# A Nanobody on the Loop Face of a Protein Tyrosine Phosphatase

## The surface under the binder

The target is a protein tyrosine phosphatase from Bacteriovorax stolpii, and the binder is a nanobody, a single antibody domain that reaches its partner mostly through three loops. The surface it covers is built largely from target loops, with a few helix residues at the edges. It combines exposed aromatic rings, a greasy patch and many acidic side chains. Structures and binding outcomes alike are computed estimates here; none has been measured.

Target sequence: MKKVLFVCLGNICRSPAAEGAMVHLIKQKGLEAGFLIDSAGTSGFHEGDDPDHRMIAQAKLRNILLPSKSRPLLKSDFEKFDLIVCMDKSNFSNAKRIAEDEKHAAKLRMMTDYFQNEDLKKRFHEIPDPYYGSKKDFDLVLDLVLDACEGLLKKIHE

Starting binder sequence: QVQLVESGGGSVQPGGSLRLSCVVSGYTFKLLAMGWFRQVPGKGLEWVSGILVEEDPTYYADSVKGRFTISQDNAKNTVYLQMNSLKPEDTAMYYCAAILYDRDKGYAYLYWGKGTQVTVSS

Folding the sequences together gives this model.
Amino acid sequence: MKKVLFVCLGNICRSPAAEGAMVHLIKQKGLEAGFLIDSAGTSGFHEGDDPDHRMIAQAKLRNILLPSKSRPLLKSDFEKFDLIVCMDKSNFSNAKRIAEDEKHAAKLRMMTDYFQNEDLKKRFHEIPDPYYGSKKDFDLVLDLVLDACEGLLKKIHE
Amino acid sequence: QVQLVESGGGSVQPGGSLRLSCVVSGYTFKLLAMGWFRQVPGKGLEWVSGILVEEDPTYYADSVKGRFTISQDNAKNTVYLQMNSLKPEDTAMYYCAAILYDRDKGYAYLYWGKGTQVTVSS
Repeated sequence: MKKVLFVCLGNICRSPAAEGAMVHLIKQKGLEAGFLIDSAGTSGFHEGDDPDHRMIAQAKLRNILLPSKSRPLLKSDFEKFDLIVCMDKSNFSNAKRIAEDEKHAAKLRMMTDYFQNEDLKKRFHEIPDPYYGSKKDFDLVLDLVLDACEGLLKKIHE
Repeated sequence: QVQLVESGGGSVQPGGSLRLSCVVSGYTFKLLAMGWFRQVPGKGLEWVSGILVEEDPTYYADSVKGRFTISQDNAKNTVYLQMNSLKPEDTAMYYCAAILYDRDKGYAYLYWGKGTQVTVSS
């Protein structure tokens, strides 16, 4: 079983979208029994909240469910999960501060490292934060995380 | 430059109380949230509590719910953490944190203070 945790700042936009996208992809391929997928935030400022309603709305148009509740990234997550995938460089840096040692820090990854689409690799070095954006920014996040989840699954699936 | 200045730390016996404060200054970005993390020596940073500046909802780690109360004074850009019923496991360096929006980059950033020590022992 492979255990993957997606991380952004508040765990209401980008990391719930990545979690939902990964679960959706795994289900389409009939691989549910092989994976545990979750998400968390580098902060707890939204703990207990549903994903942002705008992210939920855009994900629903693609038949992707975002059932998660926001929670902070914990030290114990570095023991539980095999990979901890961060949406931007700030998320990565802050997750590294929560990690206790090099063994934990070695589990950290950047979401953008998993892009399959060559144009996305060139244009995006972080998954942008859509919170202060429009409908197009939320839709963009879904495009990016779907492409990256394809690459991630390819890399971690036997 | 952004500055977060904590105060109110100290030593107290189990069952006692302390009140931490943090003043956020020097920003030209929008202040979105303020809160606290803590770190026990030799361990990683742990989320404690937070408050959203404009809407005033509060958030707490399970380990402190019912014992700690976060509040703010928006006129002074100050966050407070009232810590009651303190336990030895609450001993840590407490760091103020703030989320500031950088309009030029289009991202929010998490900033940290230098910390204030809280020690709970007999």

Numbering is sequential along each chain, not an antibody scheme. At the centre of the covered surface is target F45, in a loop that also supplies S43, G44, H46, E47 and D49. In the starting design, binder residues A33, W47, L52, Y59 and I99 all pack against F45. To one side, binder L45 and W112 meet a target helix at N94, R97 and I98. To the other, binder L32 and Y101 lie against target Y132, while Y107 hydrogen-bonds to E126 and packs on P128. One blemish is visible: binder D62 sits near target E47, and both are negative. The starting design is the first current lead.

## The F45 loop and the third binding loop

The first mutant carries L52I and G106R. L52, in the second binding loop, packs on target F45; G106, in the third loop, only grazes target D129. The mutant is neither a better nor a poorer predicted binder, and the lead stays. I52 still packs on F45, while R106 finds no lasting partner on the target. Binder Y107 gains hydrogen bonds to target R14 and D88, and L110 now packs on target L9, without a predicted benefit. Leucine and isoleucine are similar in size and greasiness, which may be why F45 accepts either.

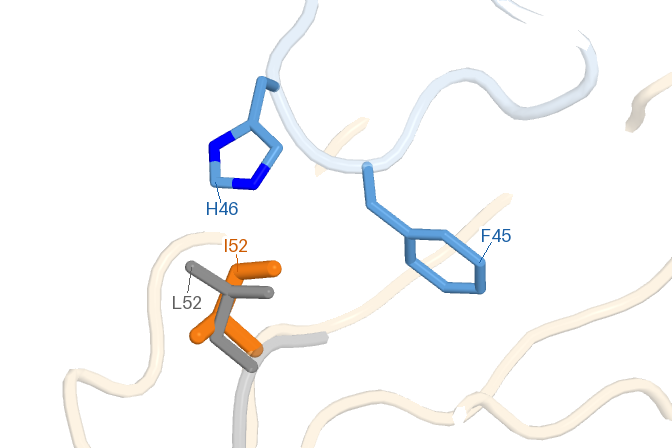
L52I, with the old side chain in gray, the new one in orange and target residues F45 and H46 in blue. Here and below, any dashes link polar atoms that lie close in one sampled model; the description keeps to bonds found in a majority of the models.

The next mutant combines G35L, at the end of the first loop, with L110N, in the third. G35 lightly touches target F45; L110 makes light contacts with target L9, T42, F45 and N94. This is a far poorer predicted binder, and the lead is kept. The model gives no trustworthy placement for the mutant, so there are no new contacts to interpret. A likely factor is the polar asparagine in a partly greasy setting, but the bulk added by G35L could matter as much.

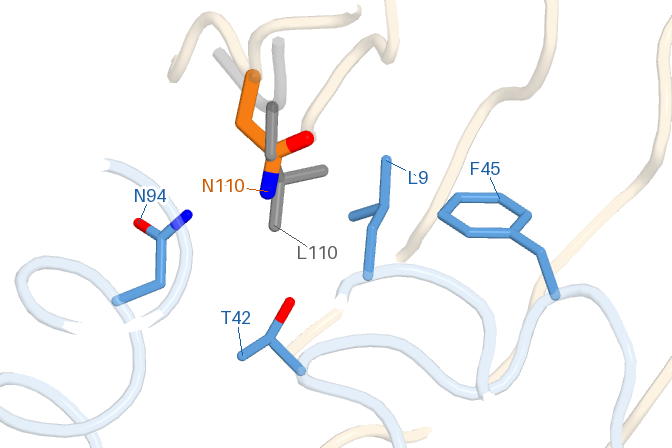
L110N laid onto the earlier design's pose, with target residues L9, T42, F45 and N94.

A33F and I99Y come together in the following mutant. A33, in the first loop, packs on target F45, and I99, in the third, packs on both L9 and F45. Predicted binding falls sharply, and the lead does not change. Again the modelled complex cannot be relied on, so the fate of these contacts is unknown. Both mutations add a large aromatic ring close to F45, and crowding is a reasonable inference, though the pair does not show which ring is at fault.

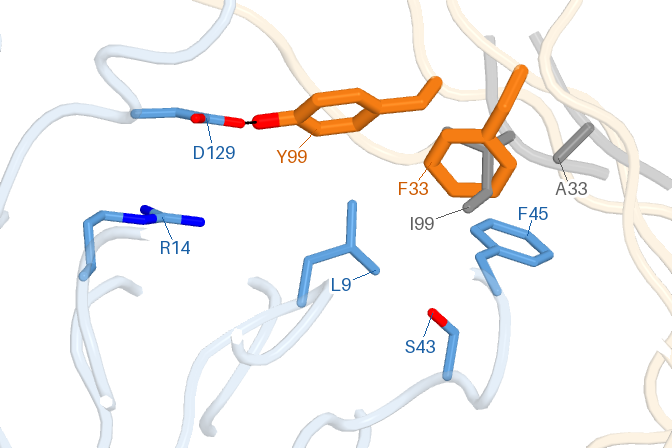
A33F and I99Y, with target residues L9, R14, S43, F45 and D129.

## The third loop's tip and the Y132 edge

G106K is tested alone. G106 does little in the current lead beyond brushing target D129. The mutant is on a par with the lead as a predicted binder, so the lead remains. K106 comes lightly near target D129 and D137, while binder Y107 loses its packing on P128. Lysine's positive charge suits two acidic neighbours, but contacts this light may add too little to register.

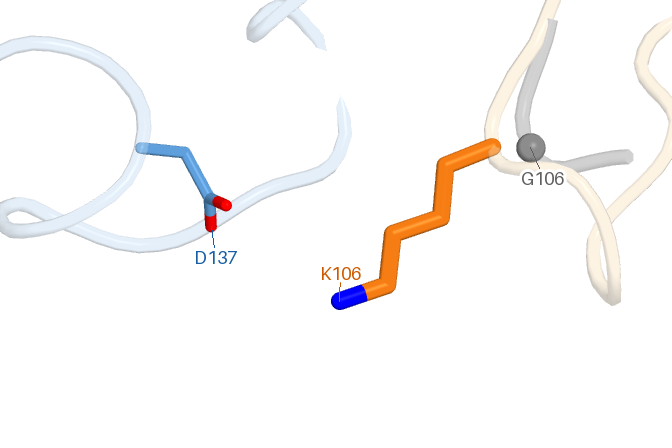
G106K, with target residue D137.

L32V and Y109L make up the next mutant. L32, in the first loop, packs on target Y132; Y109, in the third, has no steady contact with the target. The predicted binding is essentially unchanged, and the lead carries on. V32 touches Y132 only lightly, L109 lightly meets target S90, and binder L110 gains packing on L9. Valine is smaller than leucine, which would explain the weaker contact with Y132; the prediction seems to tolerate that trim.

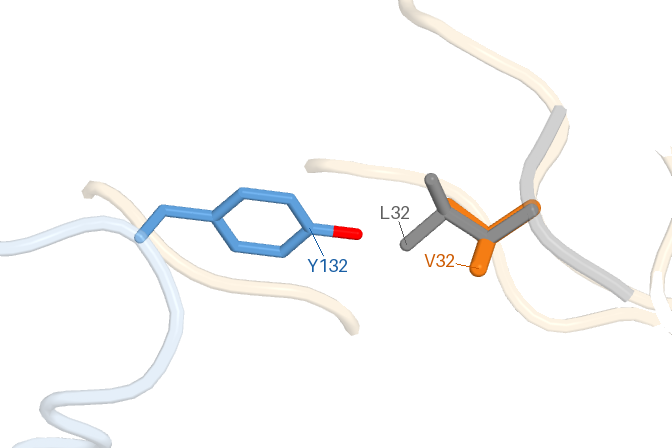
L32V, with target residue Y132.

## The floor beneath F45 and the D129 loop

Three mutations now arrive at once: M34L in the first loop, with G50A and I51V in the second. All three original residues make only light contact with target F45. The mutant is a far poorer predicted binder and is set aside. It has no dependable modelled pose, and the earlier contacts, slight as they are, do not explain so large a fall. Each change is chemically modest, and nothing in this mutant separates their effects.

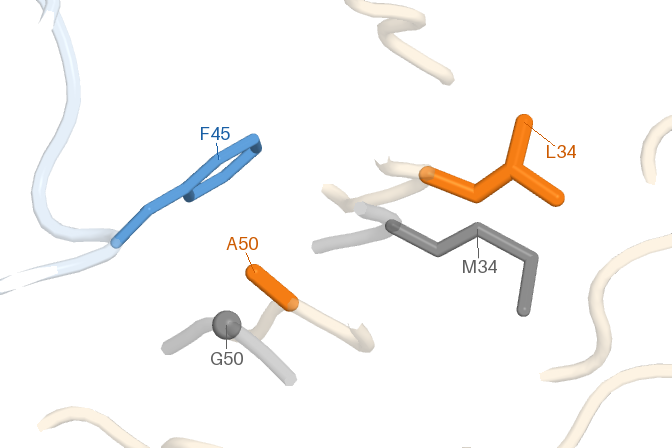
M34L and G50A, with target residue F45.

Next come M34K and A108G. M34 lightly touches target F45, and A108, in the third loop, lightly touches target L9 and D129. This mutant is a better predicted binder than the lead and becomes the new current lead. K34 still only skims F45, but the backbone of G108 now hydrogen-bonds to target D129. Binder F37 also packs on S43, and L110 on L9. Having no side chain, glycine may let the loop's backbone come close to D129, although the pair leaves M34K's share unknown.

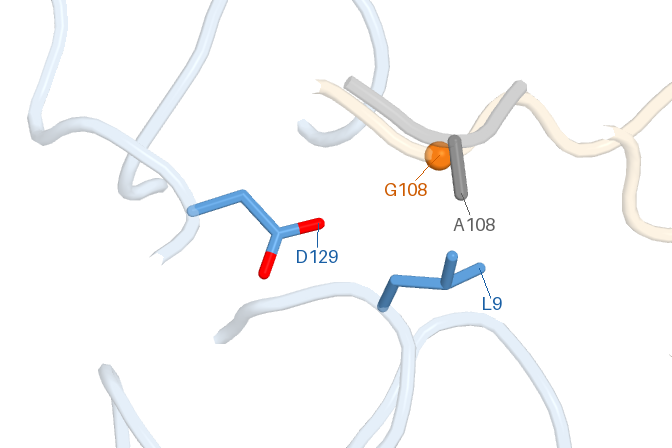
A108G, with target residues L9 and D129.

From this lead, a mutant carries K34N and Y107W. K34 barely meets target F45, while Y107 now packs on target D88, P128 and D129. The result is a much poorer predicted binder, and the lead holds. N34 touches F45 as lightly as before. W107 packs on E126, P128 and D129 but no longer on D88, and two other contacts vanish: F37 with S43, and the G108 backbone hydrogen bond to D129. Tryptophan's extra bulk may disturb the neighbouring G108, but K34N cannot be ruled out as a cause.

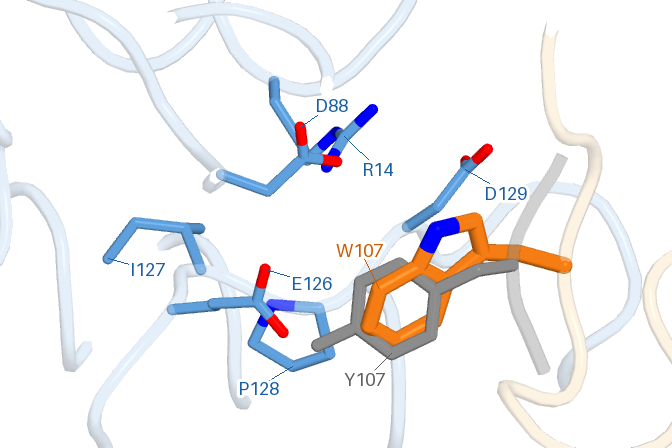
Y107W, with target residues R14, D88, E126, I127, P128 and D129.

## The acidic rim at D88, D129 and D137

Three third-loop mutations are made together: I99M, G106K and Y107Q. I99 packs on target L9 and F45, G106 lightly touches D129, and Y107 packs on D88, P128 and D129. The mutant is predicted to bind better, and it replaces the current lead. M99 keeps the packing on L9 and F45. K106 forms a salt bridge with target D137, and its backbone hydrogen-bonds with that of D129. Q107 hydrogen-bonds to R14 and packs on D88. Elsewhere, binder Y101 gains packing and a side-chain hydrogen bond to D129's backbone, and R103 packs on Y132, while F37 loses S43. Opposite charges at K106 and D137 plausibly help, yet G106K alone made no difference in the starting design, so the gain belongs to the set.

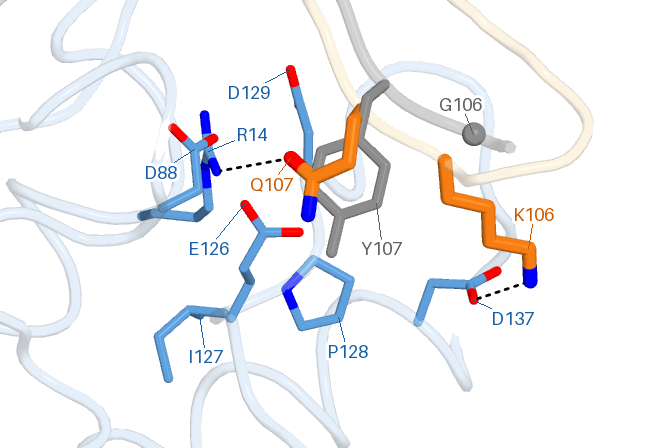
G106K and Y107Q, with target residues R14, D88, E126, I127, P128, D129 and D137.

## The greasy patch at L9 and the floor at G50

L110G is a single mutation. In the current lead, L110 packs on target L9 and N94. Its loss makes a far poorer predicted binder, and the lead stands. No believable placement emerges from the model. Glycine has no side chain to cover L9, and losing that greasy contact is the simplest inference. The earlier asparagine mutant, also missing this leucine, fell just as heavily, though it carried a second mutation.

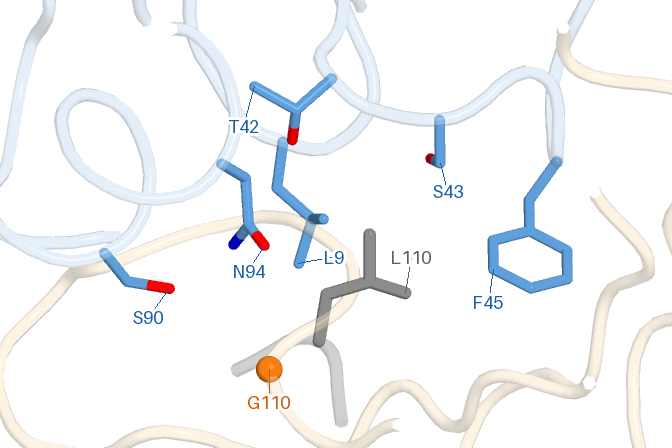
L110G laid onto the earlier design's pose, with target residues L9, T42, S43, F45, S90 and N94.

G50A now appears without companions. G50 lies under the second loop and lightly touches target F45. Although it adds a single methyl group, the mutant is a far poorer predicted binder, and the lead is retained. A50 packs on F45, L45 gains a backbone-to-backbone hydrogen bond with R97, and W47 gains a side-chain hydrogen bond to the backbone of S43 but loses its packing on F45. The methyl may take space that W47 needs, but the contacts account poorly for a drop of this size.

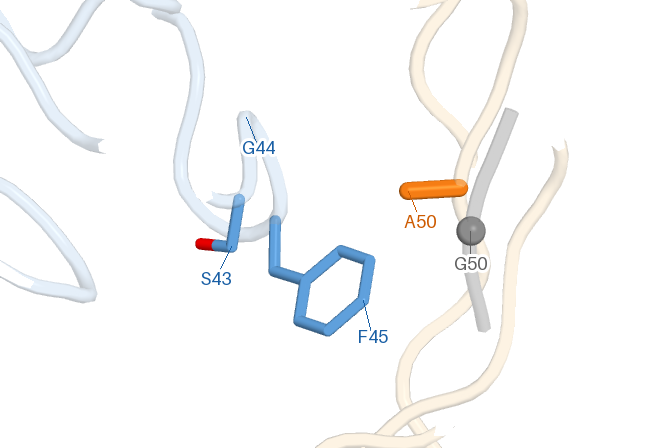
G50A, with target residues S43, G44 and F45.

## Two sides of the interface: Y132 and the acidic F45 loop

R103Y changes a third-loop residue that packs on target Y132. As a predicted binder, the mutant is level with the lead, which stays in place. Y103 packs on Y132 as R103 did. Arginine's long side chain and tyrosine's ring can both lie against an aromatic residue, which fits the unchanged result.

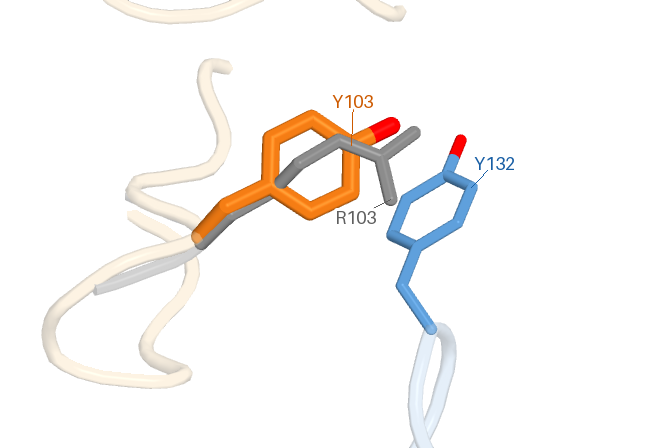
R103Y, with target residue Y132.

L52Y is next paired with G108Q. L52 packs on target F45, and the backbone of G108 hydrogen-bonds to D129. The mutant proves a far poorer predicted binder, leaving the lead untouched. Yet new contacts are plentiful: Y52 hydrogen-bonds to H46 and to the backbone of F45, Q108 hydrogen-bonds to and packs on D129, Q107 hydrogen-bonds to D88, and F37 packs on S43. Against these, Y101 loses D129 and R103 loses Y132. The larger side chain at 108 may push Y101 aside, but L52Y might share the blame.

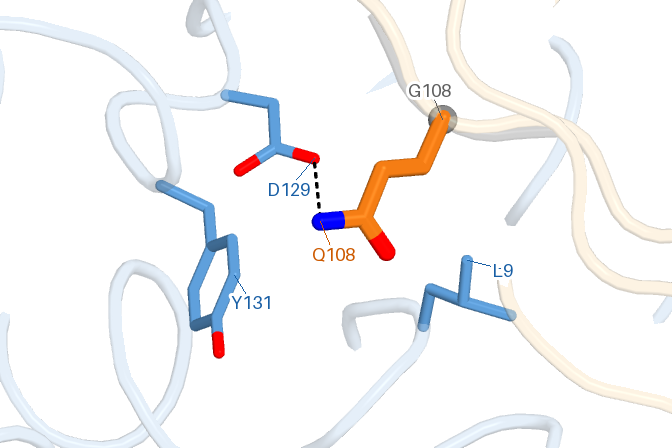
G108Q, with target residues L9, D129 and Y131.

Y59H alters a second-loop residue that packs on target F45, H46 and E47 and hydrogen-bonds to D49. The mutant is about as good a predicted binder as the lead, and the lead is unchanged. H59 keeps all three packing contacts and exchanges the D49 bond for side-chain hydrogen bonds to the backbones of F45 and E47. The binder's own G44 also gains a backbone hydrogen bond to target E100. Histidine, like tyrosine, is aromatic and can hydrogen-bond, which may be why it substitutes well.

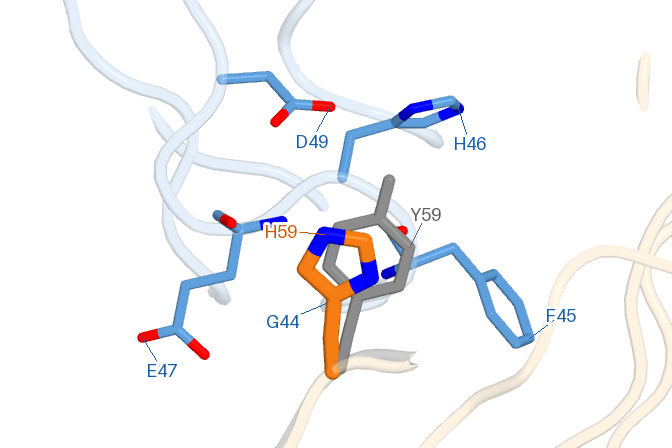
Y59H, with target residues G44, F45, H46, E47 and D49.

L32Y, L52G and Y59F are combined next. L32 packs on target Y132, L52 packs on F45, and Y59 has the contacts just described. This is a plainly poorer predicted binder, though not a collapse, and the lead is kept. Y32 only lightly touches L9 and Y132, G52 has no steady contact, and F59 retains only F45. W47 also loses S43 and F45, while K106 gains packing on D137. Less side-chain cover over F45 is a fair inference, but the three mutations are not separated.

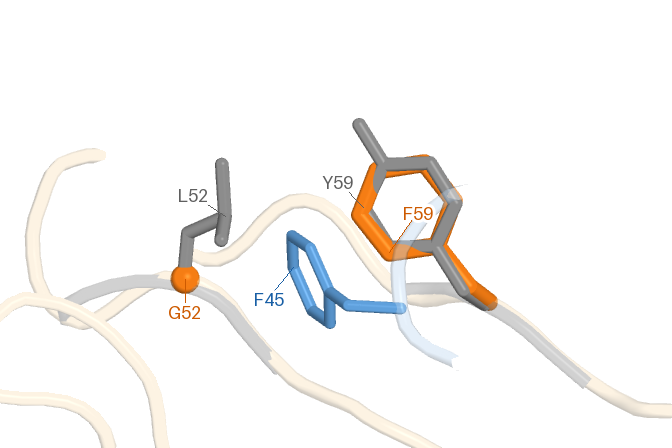
L52G and Y59F, with the old binder laid onto the new pose and target residue F45.

## G108 and A33, two tight positions

G108L acts alone on the residue whose backbone hydrogen-bonds to target D129. Predicted binding drops steeply, and the lead survives. L108 packs on D129, Y131 and Y132, and L110 gains S43, but the backbone bond is gone, Y59 loses its bond to D49, and Y101 loses D129. As with glutamine, a side chain here may be too bulky for the third loop to keep its other contacts.

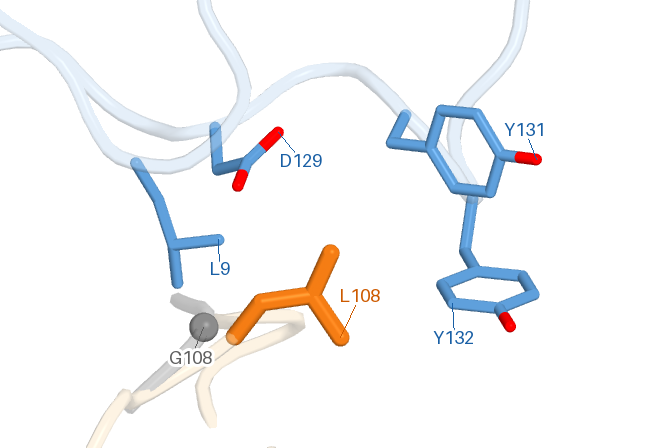
G108L, with target residues L9, D129, Y131 and Y132.

A33G trims a first-loop residue that packs on target F45. The mutant is a better predicted binder than the lead and takes its place. G33 merely grazes F45, while L110 now packs on S43. Removing the methyl may ease crowding near F45, an idea that agrees with the poor showing of the mutant containing A33F.

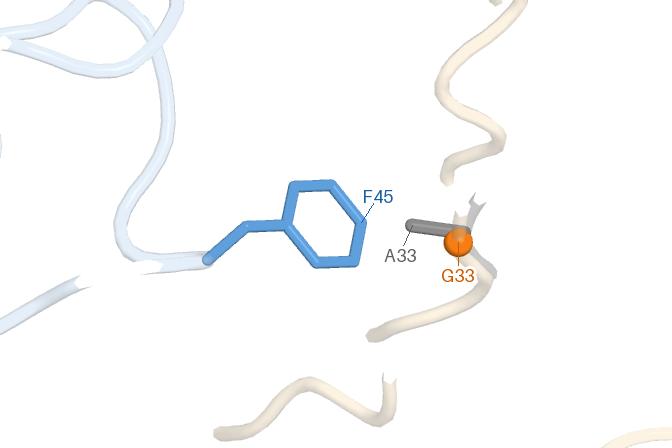
A33G, with target residue F45.

## The assembled interface

This last lead is the best design overall, and a far better predicted binder than the starting design. It carries A33G, M34K, I99M, G106K, Y107Q and A108G, and its modelled interface is a confident one.

Final binder sequence: QVQLVESGGGSVQPGGSLRLSCVVSGYTFKLLGKGWFRQVPGKGLEWVSGILVEEDPTYYADSVKGRFTISQDNAKNTVYLQMNSLKPEDTAMYYCAAMLYDRDKKQGYLYWGKGTQVTVSS

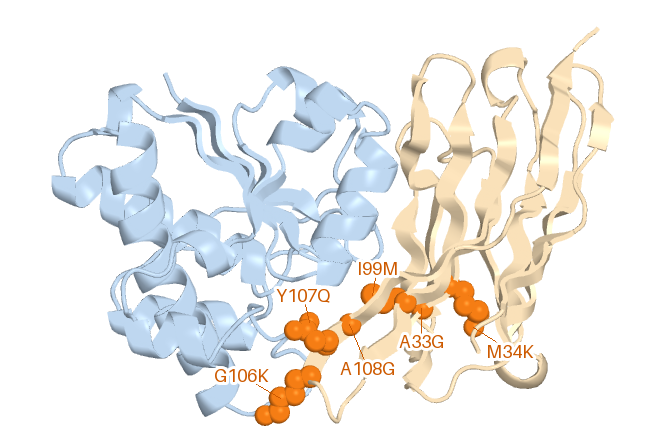
The whole final complex, with the target in pale blue, the binder in pale orange and the side chains that differ from the start as orange spheres.

## What this target wants from a binder

The predictions favor greasy cover over target F45 and L9. L110 needs to stay large and hydrophobic: glycine alone is costly, and asparagine appears in another failed mutant. At 52, leucine or isoleucine serves; tyrosine and glycine occur only in poorer combinations. M99 belongs to an improved set, whereas Y99 belongs to a failed one.

Space matters as much as cover. Glycine is favored at 33, 50 and 108. Adding one methyl at 50 or a leucine at 108 is enough for a large predicted loss, so new contacts do not guarantee better predicted binding.

Around the acidic rim, the predictions favor K106 near D137 and Q107 near R14 and D88, but only as part of a set with M99. K34 likewise arrives with G108, so its own value is uncertain. Y59 or H59 suits the F45 loop, and Y132 accepts R103 or Y103. The framework contacts of L45, W47 and W112 persist in the final model but are never mutated, so keeping them is prudent rather than proven.